Edits to a nanobody directed at a Schistosoma TRM112-like protein

The surface that the nanobody covered on its target, the multifunctional methyltransferase subunit TRM112-like protein of Schistosoma, was made of a β-strand, part of a second strand and a nearby loop bearing a glutamate and a tyrosine. All structures and changes in binding described here came from computation, and none from experiment.

Target sequence: MGFCENVGQLNLLGALFVVSRLLLHLQCGHSKLLGLRTRFEDQYFRRNNFICWLAVRMKLFLHNILTSRVLKSVKVGYPLKLKANTLKVSTVDYDPASVARLIPKVEWSVVKSVADEIGEEYIPCLPEEVPVNYSENEEFLKLAHRALLEVDVMEGVLVCPETGREFTISNGIPNMLVNEGE

Starting nanobody sequence: QVQLQESGGGLVQAGGSLTLSCAVSGLTDPIYILGWFRQAPGKEREFVAAINTRTGRTYYTDSVKGRFTISRDNAKNTVFLQMNSLKPEDTAVYYCAASEIIPLNGKMPEEYFDYWGQGTQVTVSS

Predicted complex (target, then binder):
């Protein structure tokens, strides 16, 4: 049993690593099971595990990339109207390189608009535009980190801007599944 | 690690006043809501009052508005409930509670609160 204990410890560490990676892949698969459609093509999530991981919880990053184009009659479906009923604010480890990689993928005017609606008591006032050389601007990256990653909409509604179709957010997870023929 | 300890309960005549205190230790930065619930014998636990620790916004159930005041001592991480004009219907065990969930609609269902004290008895005699 000594070898089994040593293999058990190594297997436990390896199993935790494998389970962590598998959970990330399952979370990516769950975006399609939730009917999520984004401004980006489907392959975008499959090739970027960090972006895929972010696309599970209703953070402002996820709001920024979601569309209602799951509805057949919708051409643009962006941005979705966000009606937040409850929030959760939490500390997320700050990684400036990761934040900087998100900025080119974000429609900043939409982030600014939603952050203003949520209020400066939760998200400090954001600049109107992404500054030049933003990747070297620590103050801006910290604001973006707060806005994009540290506020979860736990309960609320996403609303299609063209049709008014509502999609529920429950426990921080949007459900955008639709019936056939919608 | 978050611990909540109530004190200040007791027996009081109807029309009287009490102040409850809740000492909060192990508090992490994401806790935005501190509040009070109460449970009368044979009844479900119900929301009484809460305060948002970052904004100072207060919340009250209708039956205590104008009689109870929630406040916070920033220096000591202590939450107070000043209870005035007490009625026999206010008799209950009062629980201090904490939540990371911020309700924007003012509703405070019990399931939002993950951290609870052990309770302090308030008895209002007629």
């Amino acid at each position: 049993m000594g070898f089994c204990e040593n293999v058990g410890q190594l297997n436990l560490l390896g199993a935790l690593f494998v389970v962590s990676r598998l959970l990330l892949h399952l979370q990516c698969g769950h975006s399609k099971l939730l009917g999520l459609r984004t401004r980006f093509e489907d392959q975008y999530f499959r090739r970027n595990n960090f972006i895929c991981w972010l696309a599970v919880r209703m953070k402002l990053f996820l709001h920024n990339i979601l569309t209602s184009r799951v509805l057949k009659s919708v051409k643009v479906g962006y941005p979705l109207k966000l009606k937040a009923n409850t929030l959760k604010v939490s500390t997320v480890d700050y990684d400036p390189a990761s934040v900087a990689r998100l900025i080119p993928k974000v429609e900043w005017s939409v982030v600014k608009s939603v952050a203003d609606e949520i209020g400066e008591e939760y998200i400090p006032c954001l600049p109107e535009e992404v500054p030049v050389n933003y990747s070297e601007n620590e103050e801006f990256l910290k604001l973006a980190h707060r806005a994009l990653l540290e506020v979860d909409v736990m309960e609320g509604v996403l609303v299609c801007p063209e049709t008014g179709r509502e999609f529920t957010i429950s426990n921080g997870i949007p459900n955008m599944l639709v019936n056939e023929g919608e | 690690q978050v611990q909540l300890q109530e004190s200040g309960g007791g027996l009081v005549q109807a029309g009287g006043s009490l102040t409850l205190s809740c000492a909060v230790s192990g508090l992490t930065d994401p806790i935005y809501i501190l509040g009070w619930f109460r449970q009368a014998p044979g009844k479900e636990r119900e929301f009484v009052a809460a305060i948002n620790t970052r904004t100072g916004r207060t919340y009250y159930t209708d039956s205590v508005k104008g009689r109870f005041t929630i406040s916070r001592d920033n220096a000591k991480n202590t939450v107070f409930l000043q209870m005035n004009s007490l009625k026999p219907e206010d008799t209950a065990v009062y629980y201090c509670a904490a939540s990371e969930i911020i309700p924007l609609n003012g509703k405070m269902p019990e399931e939002y609160f993950d951290y609870w004290g052990q309770g302090t008895q308030v008895t209002v005699s007629s």

Residues were numbered sequentially along each chain, without an antibody numbering scheme. At the outset, the binder's CDR3 loop lay along the target strand, where Ile102 and Leu104 formed backbone hydrogen bonds with target Leu87 and Asn85, respectively. Binder Glu100 made a salt bridge with target Lys88, Ile101 lay against Thr86, Lys88 and Met154, and Tyr112 rested on Thr86. CDR1 and CDR2 reached the target's Val89, Glu121 and Tyr122. Each variant was compared with the parent sequence, meaning the best design up to that point.

With p.Glu111Arg in CDR3, predicted affinity increased. The binder's glutamate had made no lasting contact, whereas the arginine just reached target Glu155. Replacing a negative charge with a positive one near this acidic residue plausibly eased the approach of the loop. In CDR1, Ile31 came to rest on target Tyr122, while Tyr32 left Val89 and Tyr122. This variant became the parent sequence.

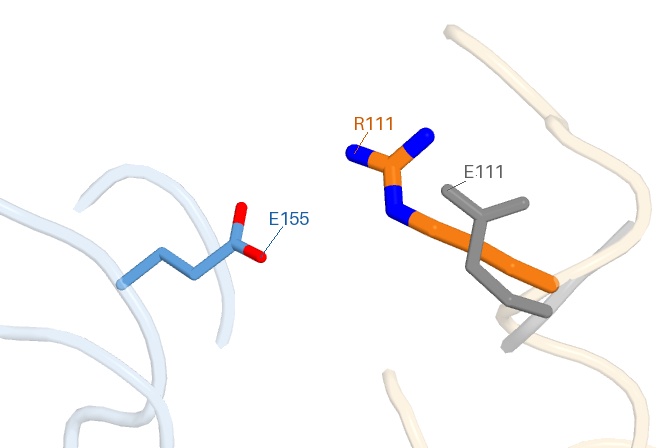
The p.Glu111Arg edit beside target Glu155, with the old side chain in gray, the new one in orange and target residues in blue. These views use one predicted model apiece and draw its polar contacts as dashes; the text follows the consensus of the predictions, so the two can differ.

The CDR2 edit p.Asn52Ile was predicted to be harmless but of no benefit, and was not retained. Isoleucine could not reproduce the asparagine's hydrogen bond to target Tyr122 and only grazed that residue. Binder Arg57 gained a salt bridge with target Glu121, while the one between binder Glu100 and target Lys88 was lost. These changes may have offset one another.

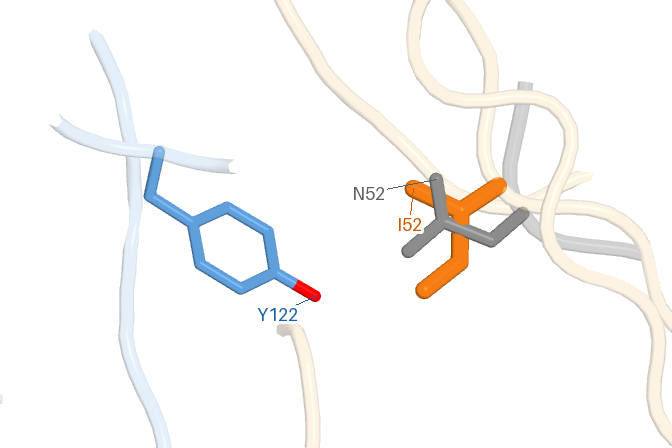
The p.Asn52Ile edit and target Tyr122.

The variant carrying p.Leu104Ile in CDR3 was expected to be a weaker binder and was set aside. Like leucine, isoleucine lay against target Ala84, Asn85 and Leu87 and kept the backbone bond to Asn85. Binder Tyr32 displaced Ile31 at target Tyr122, returned to Val89 and added a hydrogen bond to Arg146. The contacts did not account for the decline, although a side chain that branches closer to the backbone may have fitted this site less comfortably.

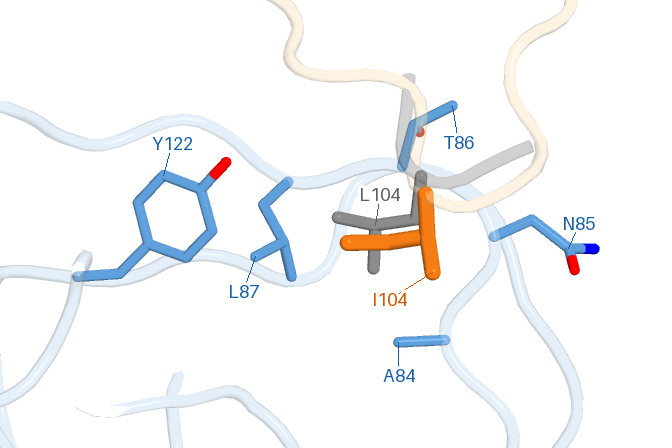
The p.Leu104Ile edit with target Ala84, Asn85, Thr86, Leu87 and Tyr122.

The modelled interface deteriorated sharply with p.Pro103Gln, which was discarded. Both proline and glutamine only brushed target Asn85 and Thr86, but nearby, binder Glu100 stopped packing against target Lys88 and Ile101 left Met154. Tyr32 again took over from Ile31 in CDR1. Because proline restricts the backbone, and this one sat between the two CDR3 residues bonded to the target strand, its likely role was to hold the loop in shape.

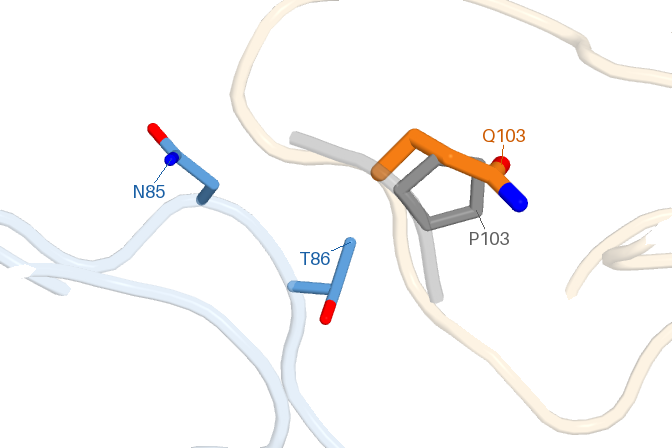
The p.Pro103Gln edit next to target Asn85 and Thr86.

The combination p.Pro30Ser/p.Asn52His/p.Asp114Val, with one edit in each CDR, was expected to enhance affinity. Binder His52 preserved the hydrogen bond to target Tyr122 and also packed against it, as suits a ring that is both polar and aromatic. Ser30 kept only a marginal contact with target Val89, on which the proline had rested, and position 114 had no persistent contact before or after. Binder Tyr32 replaced Ile31 at Tyr122 and also engaged Val89 and Arg146, an arrangement already seen in a variant with lower predicted affinity. No single edit could be credited, and all three passed into the parent sequence.

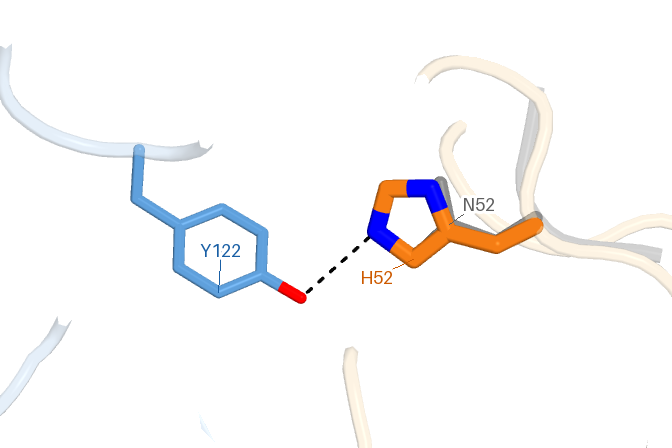
The p.Asn52His edit beside target Tyr122.

Predicted affinity decreased with the CDR3 edit p.Asn105Tyr, so the parent sequence stood. The asparagine had been at the fringe of target Asn85, and the much larger tyrosine achieved only glancing contact with Ala84 and Asn85. Binder Ile101 meanwhile lost its hold on target Thr86, suggesting that the ring disturbed the loop without finding a surface of its own.

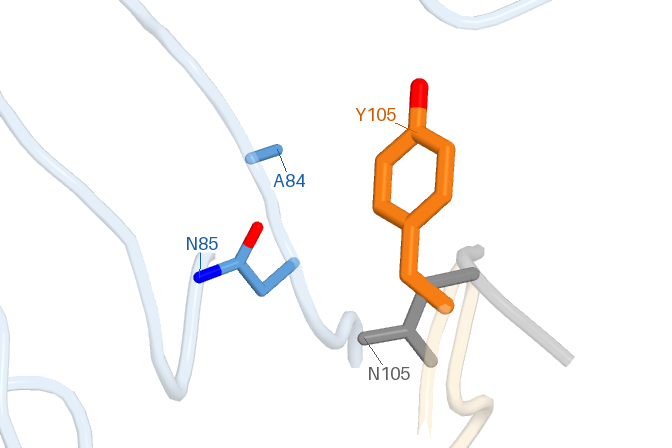
The p.Asn105Tyr edit with target Ala84 and Asn85.

The edit p.Ile102Phe was predicted to be severely harmful and was rejected. The binder's isoleucine had joined the target strand through its backbone while its side chain lay against target Leu87 and Tyr122. With phenylalanine, the nanobody could not be placed reliably, so no new contacts could be assigned. Hydrophobicity alone was evidently insufficient, and the ring may have been too bulky for the space.

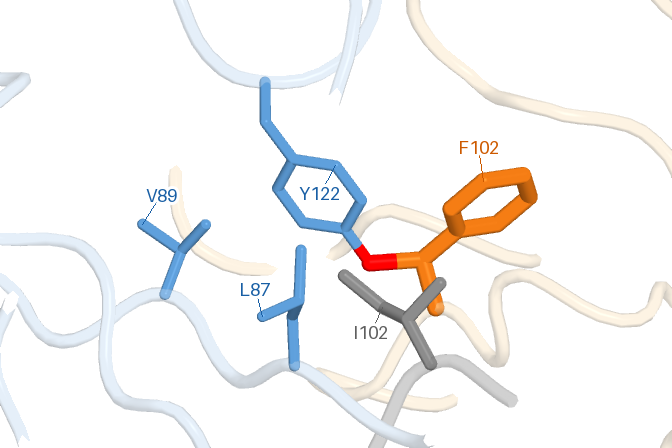
The p.Ile102Phe edit with target Leu87, Val89 and Tyr122.

A far weaker binder was expected from p.Ile102Glu/p.Leu104Tyr/p.Tyr112His, which was also dropped. The original CDR3 residues had together covered target Ala84 to Leu87 and Tyr122, and no dependable binding arrangement emerged without them. A charge facing the nonpolar Leu87 was one plausible cause, but its effect could not be separated from those of the larger ring at binder position 104 and the smaller one at 112.

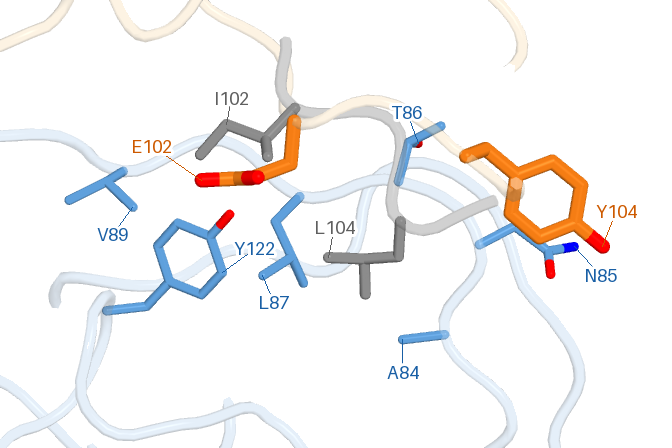
The p.Leu104Tyr and p.Ile102Glu edits laid onto the earlier design's pose, with target Ala84 to Leu87, Val89 and Tyr122.

When p.Leu104Ile was introduced into the current parent sequence, it was again expected to reduce affinity and was not kept. The isoleucine retained the backbone bond and its packing on target Asn85 and Leu87, but this time fell short of Ala84. The same outcome in two backgrounds supported the inference that side-chain shape mattered here, since leucine and isoleucine are isomers.

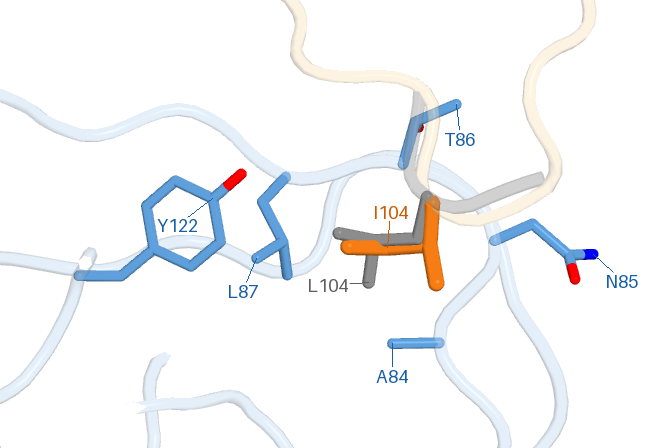
The p.Leu104Ile edit in the updated background, with target Ala84 to Leu87 and Tyr122.

For p.Ile102Pro/p.Leu104Arg/p.Tyr112Leu, predicted affinity decreased steeply, and the parent sequence was unchanged. The model gave no trustworthy placement for this variant. Proline lacks the amide hydrogen that a backbone uses in strand pairing, arginine brought a charge to the site beside target Ala84 and Leu87, and leucine removed the ring that had rested on Thr86. Any of these could have contributed.

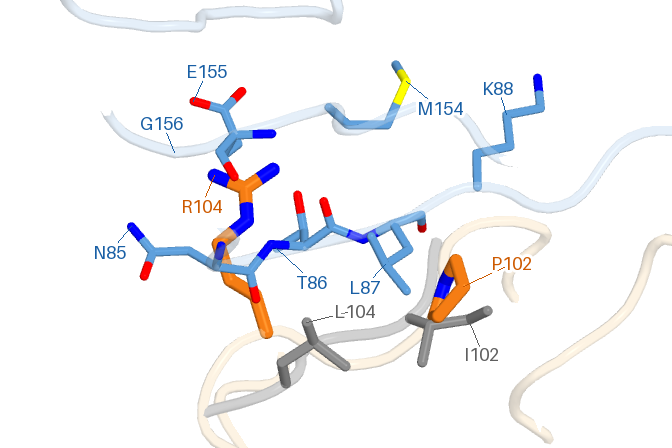
The p.Leu104Arg and p.Ile102Pro edits laid onto the earlier design's pose, with target Asn85 to Lys88 and Met154 to Gly156.

The modelled interface improved with p.Pro109Leu in CDR3. Neither residue made a sustained contact with the target, but binder Arg111, two positions away, now formed a salt bridge with target Glu155. Releasing the proline's constraint may have let this part of the loop bring the charges together, in contrast to Pro103, whose rigidity appeared useful. The edit was carried into the parent sequence.

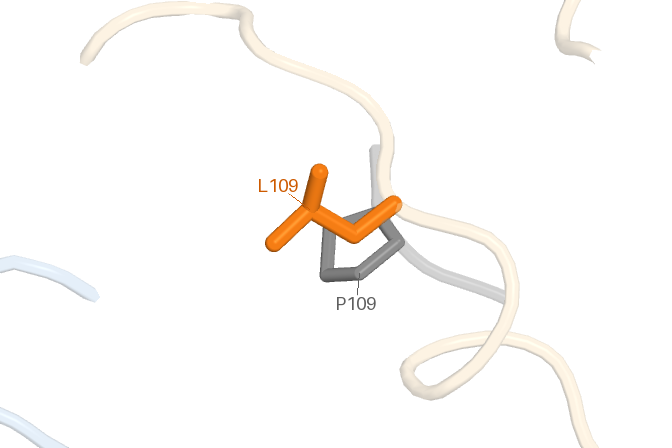
The p.Pro109Leu edit, with no target residue near enough to be drawn.

Predicted affinity was essentially unchanged by p.Asp29His in CDR1, and the aspartate was kept. It had formed a hydrogen bond with target Thr91, whereas histidine found no regular partner. That bond probably contributed little, as is common at the edge of an interface, where water competes for polar groups.

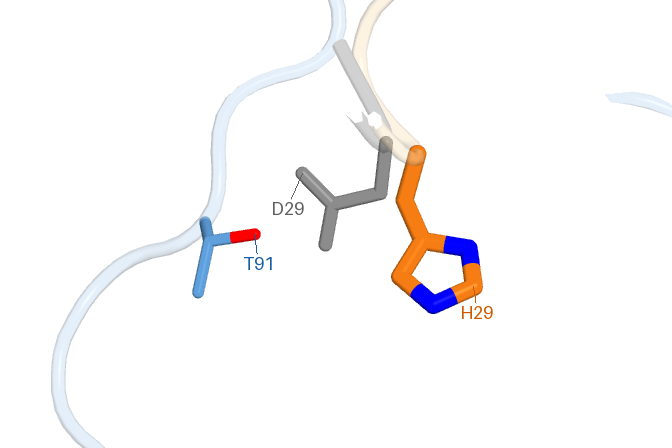
The p.Asp29His edit near target Thr91.

The variant p.Tyr32Glu/p.Leu104Gln/p.Asn105Thr was expected to be a much weaker binder and was not pursued. Binder Tyr32 had covered target Val89 and Tyr122 and bonded to Arg146, Leu104 had lain against Ala84, Asn85 and Leu87, and Asn105 had been peripheral. No credible complex was obtained after the edits. Making two packing residues polar could explain this, though their shares, and that of the threonine, remained unresolved.

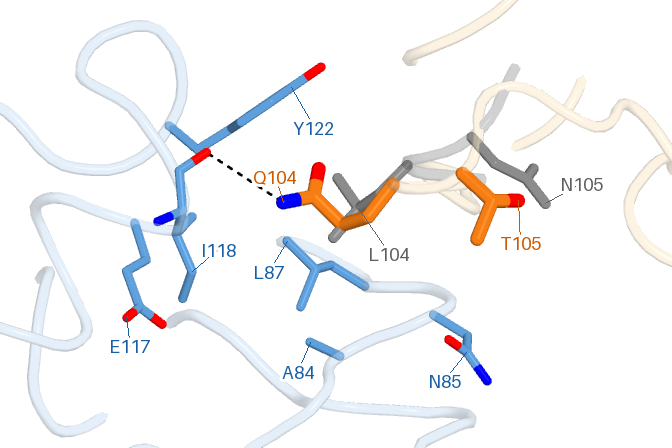
The p.Leu104Gln and p.Asn105Thr edits with target Ala84, Asn85, Leu87, Glu117, Ile118 and Tyr122.

On its own, p.Leu104Tyr was predicted to be harmful, and leucine was retained. The tyrosine preserved all of the leucine's contacts, extended to target Ile118 and Tyr122, and formed a hydrogen bond with the Ile118 backbone. These additions did not explain the outcome, but they may have come at the cost of crowding or strain in CDR3.

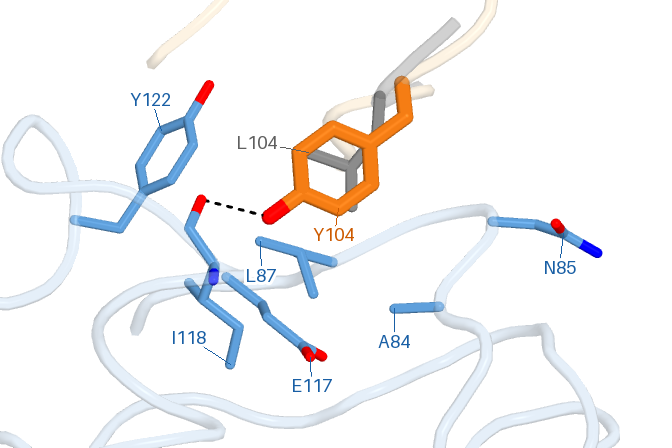
The p.Leu104Tyr edit with target Ala84, Asn85, Leu87, Glu117, Ile118 and Tyr122.

With p.Leu104Phe, the modelled interface likewise deteriorated, leaving the parent sequence in place. The ring lay against target Ala84 and Leu87 and reached Ile118 and Tyr122. It no longer packed on Asn85, although the backbone bond survived. Since phenylalanine lacks a hydroxyl, tyrosine's polar tip was unlikely to have been the whole problem, and the site seemed to favor leucine's particular shape.

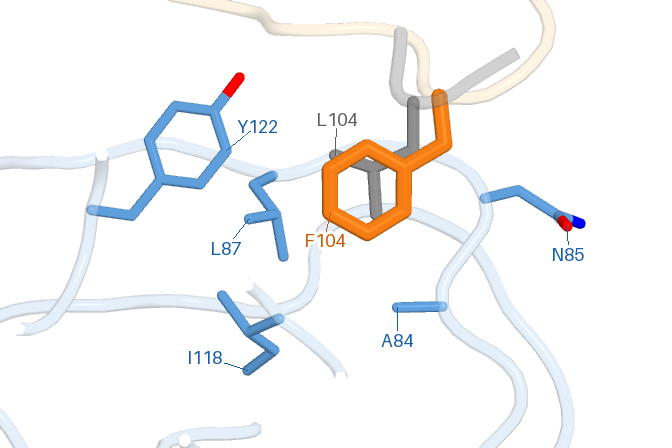
The p.Leu104Phe edit with target Ala84, Asn85, Leu87, Ile118 and Tyr122.

The best design overall carried p.Pro30Ser/p.Asn52His/p.Pro109Leu/p.Glu111Arg/p.Asp114Val. Its interface was modelled with confidence, and it was expected to be a far stronger binder than the starting nanobody.

Final nanobody sequence: QVQLQESGGGLVQAGGSLTLSCAVSGLTDSIYILGWFRQAPGKEREFVAAIHTRTGRTYYTDSVKGRFTISRDNAKNTVFLQMNSLKPEDTAVYYCAASEIIPLNGKMLERYFVYWGQGTQVTVSS

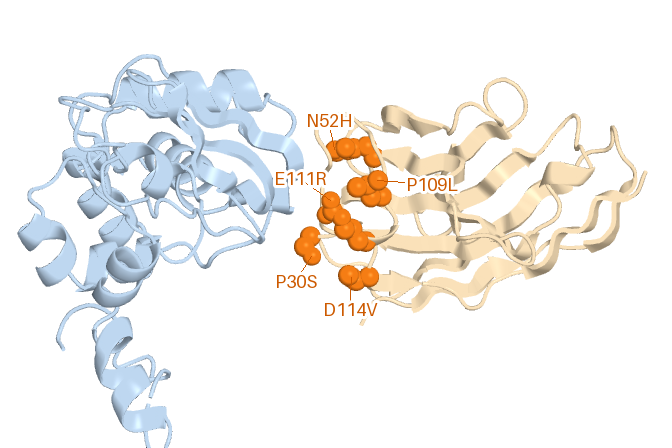
The final complex, with the target in pale blue, the binder in pale orange and side chains differing from the start as orange spheres.

Taken together, the predictions favored a binder whose CDR3 paired with the target strand at Asn85 and Leu87, using a compact aliphatic isoleucine at 102, a rigid proline at 103 and leucine at 104. Around this core, they favored an arginine at binder position 111 facing target Glu155, with leucine in place of proline at 109. The best model also kept binder Glu100 against target Lys88, Ile101 and Tyr112 on Thr86, and the polar rings of Tyr32 and His52 on Tyr122, although the value of each was not isolated. The hydrogen bonds from binder positions 29 and 52 appeared dispensable. The predictions argued against aromatic bulk at 102, 104 or 105, isoleucine at 104, glutamine at 103, and combined edits that put charged or polar side chains in place of the core's hydrophobic ones.